Editing a nanobody against a Flavobacteriales DUF5640 protein

The surface covered by this nanobody, on a DUF5640 domain-containing protein from Flavobacteriales, ran from a helix bearing acidic and hydrophobic side chains across a short loop and onto neighbouring strands. All structures and binding outcomes described here came from computation, and none was measured in an experiment.

Target sequence: MKKRLFYGIFLLMSLFSCERIIDNYWKEQERKNYTSPYMGTWTGTYTGDERGTFTLEVGKSGYIKRVTRTSGTFYEEQSMGCVMHDGTLQQVYSGDSKFMIQGSLRFGKGEWKKEGQRGTWVATRR

Starting nanobody (VHH) sequence: DVQLVESGGGLVQPGGSLRLSCAASESTFSRFAMAWYRQGPGEQRELVAVIFFTGSAVYADSVKGRFTISRDNAKNMVYLLMSNLRPEDTAVYYCNRFESEPWGQGTQVTVSS

Modelled complex:
Amino acid sequence: MKKRLFYGIFLLMSLFSCERIIDNYWKEQERKNYTSPYMGTWTGTYTGDERGTFTLEVGKSGYIKRVTRTSGTFYEEQSMGCVMHDGTLQQVYSGDSKFMIQGSLRFGKGEWKKEGQRGTWVATRR
Amino acid sequence: DVQLVESGGGLVQPGGSLRLSCAASESTFSRFAMAWYRQGPGEQRELVAVIFFTGSAVYADSVKGRFTISRDNAKNMVYLLMSNLRPEDTAVYYCNRFESEPWGQGTQVTVSS
């Protein structure tokens, strides 16, 4: 009983993944010529338990087609995550480094976490 | 700078199958979402399928259940397995990083009896 309820809740939560959100955006917005209000390249800095810089290349759909992060000599890049229509970041998470950012491009700020470490970030569109 | 080469197109009868291949030249390929697009005669290029860094995929409604996108990160390859092909699938098929430019030459798929 409890496992079936949790399984159902888990399935509902997976419906809000970036992959499904982008799929819905493409189908719905191709008919409406949608372009994300956040399309473009965003640059930011993060501070707290660690400091560094990052970029987010936001595509027409709101998908983040390239994320870069630099901290000292460390560097990583990949595509992951998306920006919702209201500016909310979803699933911006590196499985390799465990680095995650949450927050809003509408306000250009938020929080980051990495394996027990945390802090804040700010970003602006170039 | 990523070089992408599409292959595997050809002439096939309706109901037939083809597997398209996309070879990427850059080692960072495995960190990016990849997509197949197609452009039919006199039509705009349209998104067919996307495969994300995680391996999950999304498809255009017109190809759901018939096409499967996959990737082999060790070989820097992306594939599009096309089954139950229809005349309206006739197009030049392009592979690229999702929402990126420029475009390669593409590979022609023609579905005709």

Residues were numbered sequentially along each chain, without an antibody numbering scheme. On the target, the helical part of the site comprised E19, I22, D23, Y25 and W26. Strands supplied G59, Y63, K65, R66, E77 and Q78, while K60, S61 and S79 lay in loops. Each variant was made from, and compared with, the best design up to that point, called the baseline. Edits were always to the binder.

F98→N, in CDR3, made predicted affinity fall sharply. The phenylalanine had rested against target I22 and Y63, spanning the helix and a strand. With asparagine, the binder could not be placed reliably, so there were no new contacts to interpret. A small polar amide probably could not replace a ring on this hydrophobic patch. The starting design remained the baseline.

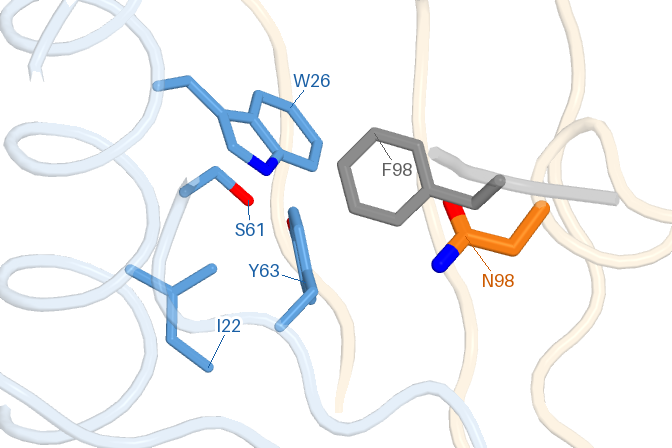
F98→N near target I22, W26, S61 and Y63, with the old side chain gray, the new one orange and target residues blue. Dashes in these pictures mark polar contacts in a single prediction; the text follows the consensus of the predictions, so the two can differ.

S56→P/V58→L, both in CDR2, gave a far better predicted binder. Valine 58 had lain against target D23, and the longer leucine also reached I22 and W26. Proline 56 gave up the serine's hydrogen bond to target E19 and only grazed that residue. Elsewhere, binder V50 met target W26, while binder F53 left target M80 and binder T54 lost its hydrogen bond to E19. Fuller coverage of the helix's hydrophobic face may have outweighed the lost hydrogen bonds, though neither edit was tested alone. The pair was carried forward as the new baseline.

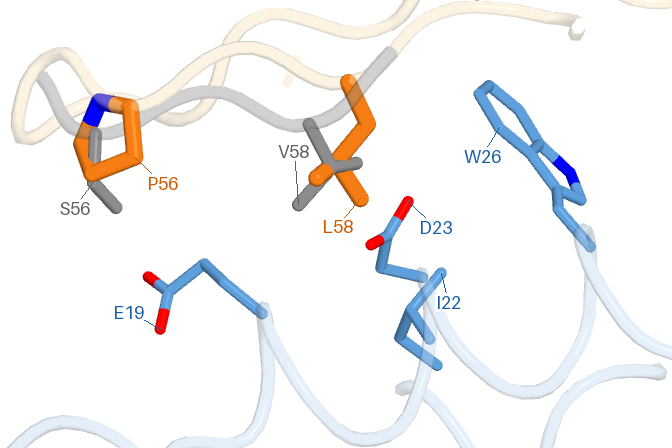
S56→P/V58→L beside target E19, I22, D23 and W26.

P56→L was strongly disfavored by the calculation. Leucine made fuller contact with target E19 than proline had, so the contacts alone did not explain the drop. Proline may have held CDR2 in a useful shape, or a larger hydrophobic group may have been a poor neighbour for the carboxylate. Proline was kept.

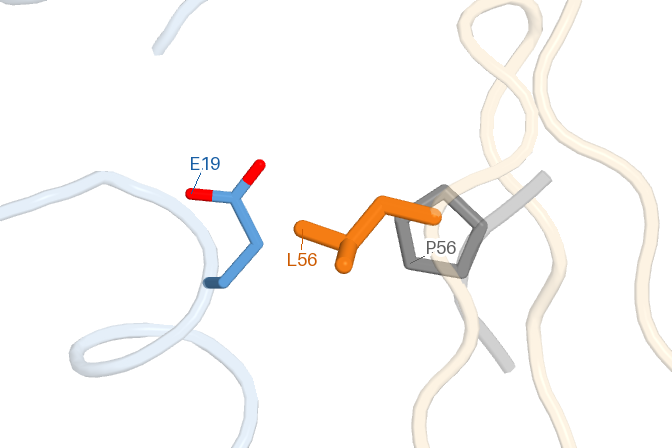
P56→L next to target E19.

With F52→N/E99→S, in CDR2 and CDR3, predicted affinity fell steeply. Binder F52 had leaned on target E19 and Y63. Binder E99 had fitted against target G59 and S61, with hydrogen bonds to the backbone of K60 and S61, to the S61 side chain and, through its own backbone, to K65. The variant yielded no trustworthy model of the complex. Both replacements were smaller and might have left these surfaces uncovered, but their effects could not be separated. Neither was retained.

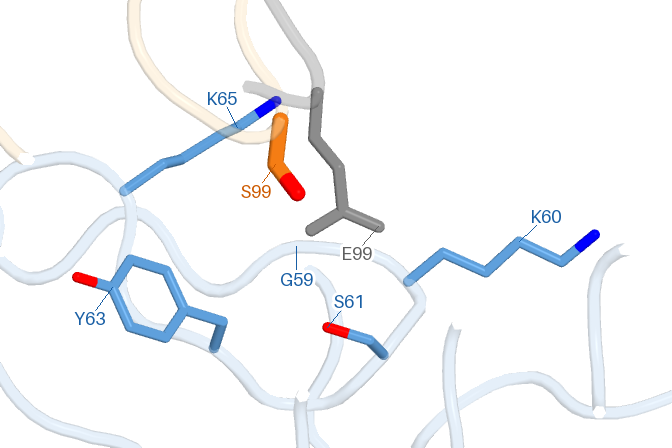
E99→S with target G59, K60, S61, Y63 and K65.

F53→N, in CDR2, was favored by the calculation. The phenylalanine had no consistent target contact in the baseline, whereas asparagine formed a hydrogen bond to the backbone of target S79. Binder P56 also settled against target E19, and binder F32 lost contact with S79. The gain plausibly came from exchanging an idle hydrophobic ring for a compact amide that could pair with an exposed backbone group. This variant became the baseline.

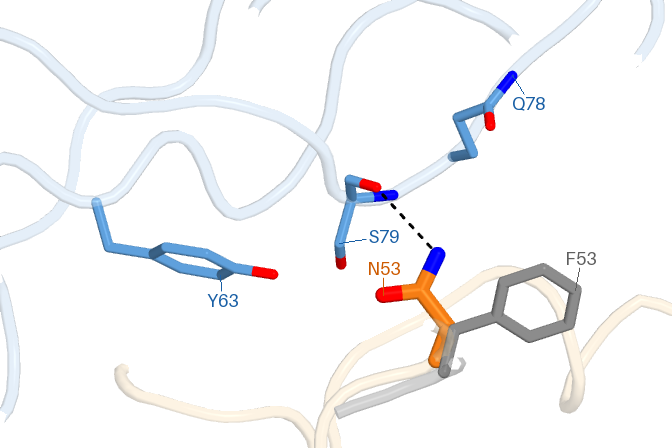
F53→N near target Y63, Q78 and S79.

R31→Y/F52→R, in CDR1 and CDR2, produced a much poorer predicted binder. Tyrosine 31 preserved the contact with target Q78 and the main-chain hydrogen bond with S79, but lost the arginine's salt bridge to target D96. Arginine 52 still lay against target E19 and Y63 and added a salt bridge to E19. Hydrogen bonds also appeared from binder L47 to target W26 and from binder E99 to the target K60 backbone, while binder L58 left target D23. The added polar contacts evidently did not compensate, perhaps because partly burying a charge in place of a ring was costly. Either edit could have contributed, and both were dropped.

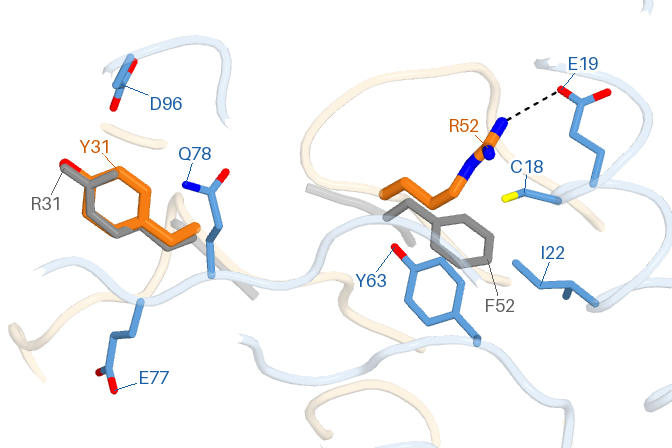
R31→Y/F52→R among target E19, I22, Y63, E77, Q78 and D96.

R31→L lowered predicted affinity. Leucine kept the contact with target Q78 and the main-chain bond with S79, and it also touched E77, but it could not form the salt bridge to target D96. Near these acidic residues, a purely hydrophobic contact seemed a poor exchange for a polar one. The baseline stood.

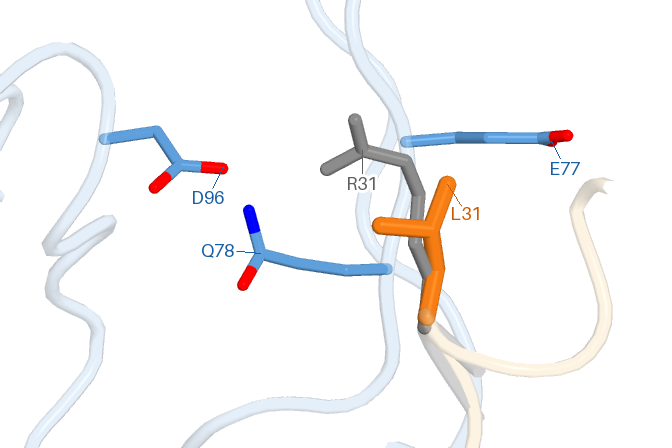
R31→L alongside target E77, Q78 and D96.

The calculation disfavored N53→E. Asparagine's bond to the target S79 backbone gave way to glutamate hydrogen bonds with the side chains of target Y63 and S79. Both the glutamate and binder F32 also pressed against S79. A fuller set of contacts thus accompanied a poorer prediction, possibly because neutral hydroxyls did not repay the cost of stripping water from a carboxylate. Asparagine stayed.

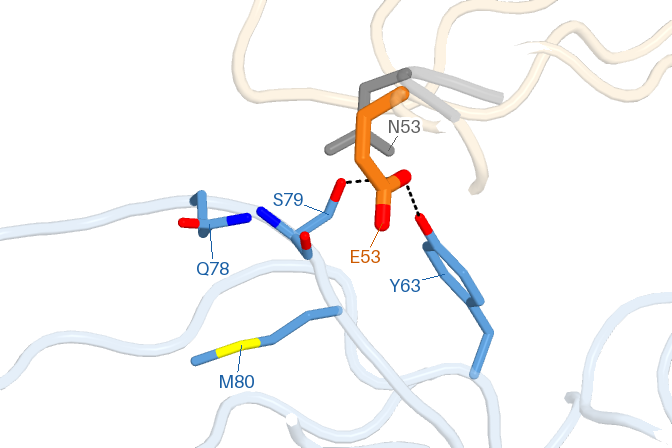
N53→E with target Y63, Q78, S79 and M80.

F98→Y left predicted affinity essentially unchanged. Tyrosine sat against target I22 and Y63 just as phenylalanine had, and its hydroxyl gained no hydrogen bond to the target. Together with the asparagine result, this suggested that the ring was the useful feature at position 98 and that a polar tip was tolerated. The baseline kept phenylalanine.

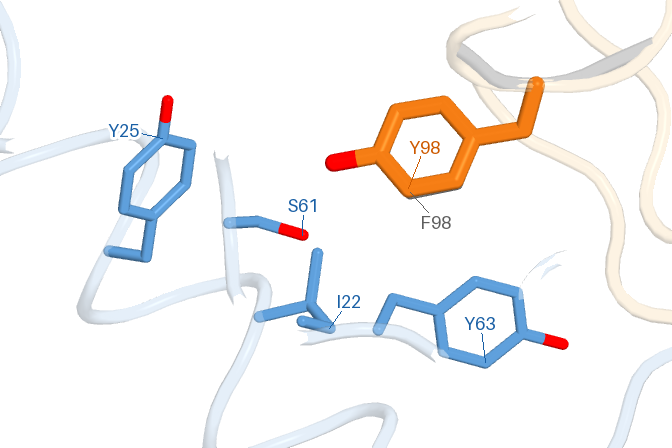
F98→Y beside target I22, Y25, S61 and Y63.

R97→T, in CDR3, gave a poorer predicted binder. The arginine had been close to target R66, an apparently repulsive pairing, and threonine made no lasting contact with the target. Relieving the repulsion might have been expected to help, so the contacts did not account for the result. The arginine may have supported the conformation of CDR3, and it was retained.

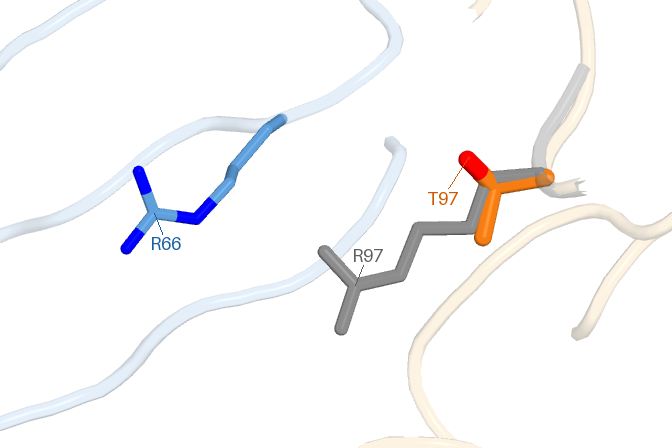
R97→T near target R66.

Predicted affinity fell a long way with E99→N. Glutamate had nestled against target G59, K60 and S61, bonding to both the backbone and side chain of S61 and, through its own backbone, to K65. Asparagine merely touched target K65, and a renewed contact between binder F32 and target S79 did not make up the difference. This single edit showed how much position 99 mattered to the prediction. The shorter, neutral side chain probably lacked the reach and charge to engage the loop's hydrogen-bond donors. It was not kept.

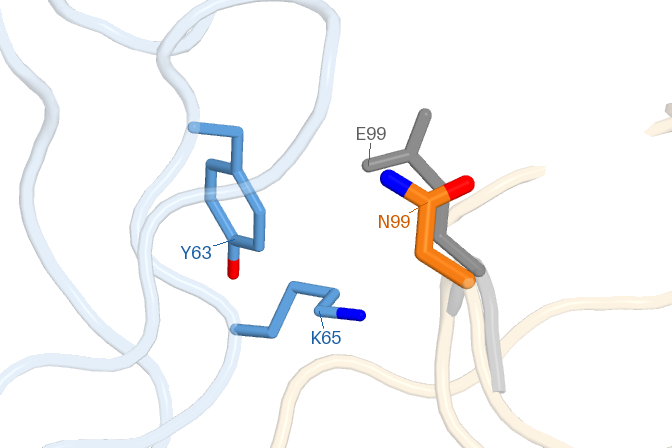
E99→N with target Y63 and K65, the old binder overlaid on the new pose.

F32→R/V50→I, in CDR1 and CDR2, was disfavored by the calculation. Phenylalanine 32 had covered target R66, E77 and Q78. Arginine formed a salt bridge with E77, but lost Q78 and brought its positive charge against R66, while binder R97 was no longer close to that target arginine. Isoleucine 50 touched target W26 as valine had. A neutral side chain may have suited the mixed charges around position 32 better, although a cost from the isoleucine could not be excluded. The baseline was unchanged.

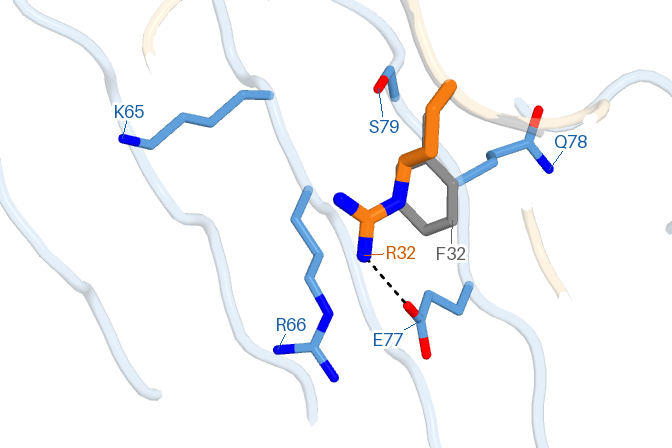
F32→R among target K65, R66, E77, Q78 and S79.

F32→L/N53→L came out about level with the baseline in predicted affinity. Leucine 32 held on to target R66 and Q78 but not E77. Leucine 53 exchanged the hydrogen bond to the target S79 backbone for contact with Q78. Meanwhile binder R97 gained a salt bridge to target E57, and binder P56 drew away from target E19. Either both leucines were tolerated or gains and losses cancelled. The pair was not carried forward.

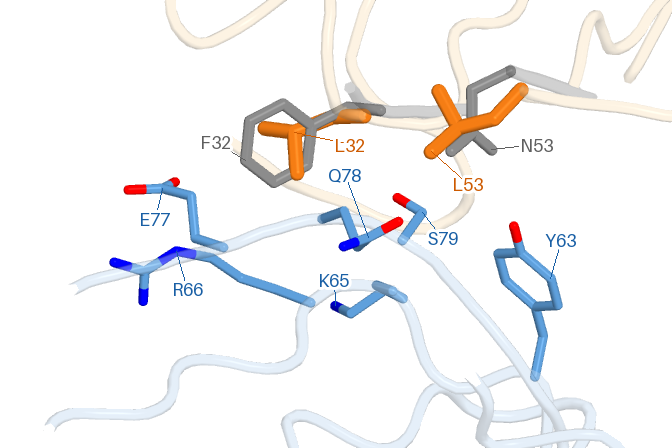
F32→L/N53→L with target Y63, K65, R66, E77, Q78 and S79.

F52→M/E99→F made a far poorer predicted binder. Methionine 52 stayed on target Y63 and touched I22 in place of E19, and binder L58 lost target D23. Phenylalanine 99 lay against target Y25 and S61 and preserved the backbone bond to K65, but its ring could not hydrogen-bond to S61. That loss resembled the one seen with E99→N and was a likely contributor, though the methionine's share was unknown. Both edits were discarded.

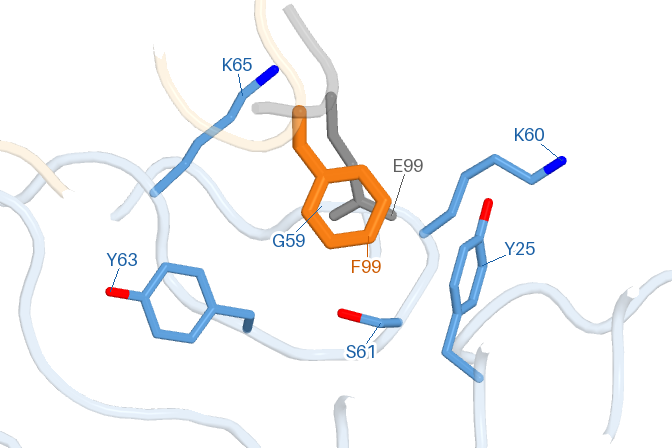
E99→F beside target Y25, G59, K60, S61, Y63 and K65.

With E99→D, predicted affinity fell. Aspartate kept the contact with target G59 and the backbone bond to K65, and it bonded to the K60 backbone, but it lost the hydrogen bonds to target S61. The decline was milder than with the similarly sized asparagine. This suggested that negative charge helped at the loop and that glutamate's extra methylene was needed to reach S61. Glutamate remained in the baseline.

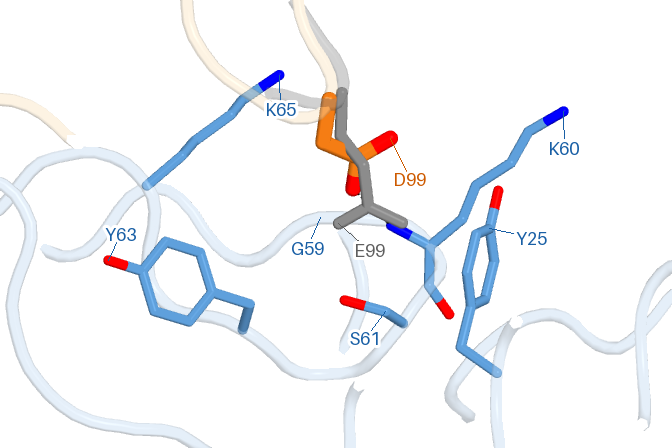
E99→D near target Y25, G59, K60, S61, Y63 and K65.

With R31→H/A33→T, both in CDR1, predicted affinity rose. Histidine 31 lost the salt bridge to target D96 but formed a hydrogen bond to the E77 backbone, keeping the Q78 contact and the main-chain bond with S79. Threonine 33 retained alanine's contact with target Y63 and its backbone bond to S79, and added a hydrogen bond to Y63. The salt bridge was therefore dispensable in this combination, perhaps because new polar contacts replaced it, as had not happened with R31→L. Neither edit could be credited alone, and both were adopted.

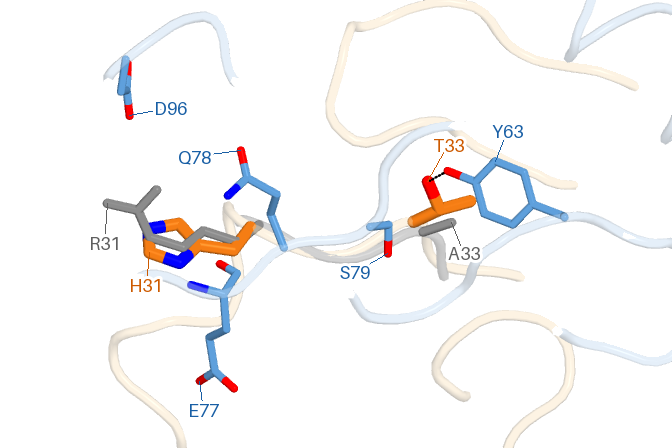
R31→H/A33→T with target Y63, E77, Q78, S79 and D96.

The best design overall carried R31→H/A33→T/F53→N/S56→P/V58→L. It was a far better predicted binder than the starting nanobody, and its interface was modelled with confidence.

Final sequence: DVQLVESGGGLVQPGGSLRLSCAASESTFSHFTMAWYRQGPGEQRELVAVIFNTGPALYADSVKGRFTISRDNAKNMVYLLMSNLRPEDTAVYYCNRFESEPWGQGTQVTVSS

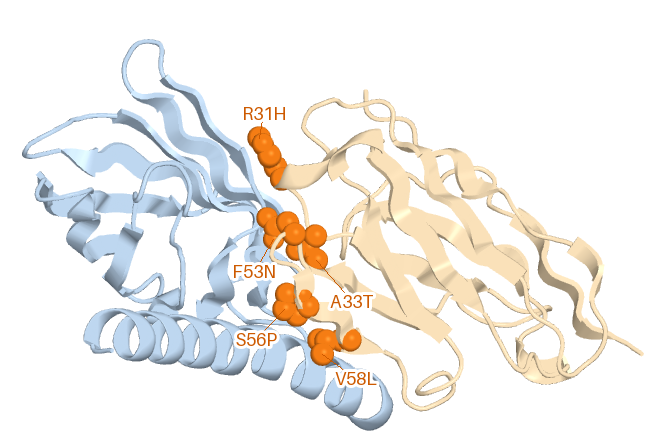
The whole final complex, with the target pale blue, the binder pale orange and side chains that differ from the start as orange spheres.

Taken together, the predictions favored a binder that combined hydrophobic cover of the target helix and Y63 with well-placed hydrogen bonds to the loops. In CDR3 they favored an aromatic ring at 98, phenylalanine or tyrosine, over target I22 and Y63, and glutamate at 99 against target G59 to S61. Arginine was preferred to threonine at 97 despite the like charge nearby. In CDR2 they favored proline at 56 together with leucine at 58, which reached target I22 and W26. Binder F52 appeared worth keeping, although it was only ever replaced alongside another edit.

Along target E77 to S79, the calculation favored neutral polar side chains on the binder: asparagine at 53, and histidine at 31 paired with threonine at 33. These accompanied phenylalanine at 32, with leucines at both 32 and 53 an equivalent alternative. The single edits to avoid were shortening the side chain at 99 or placing asparagine at 98, leucine at 31 or 56, or glutamate at 53. Pairs that put arginine at 32 or 52 were also disfavored, even though each gained a salt bridge to the target.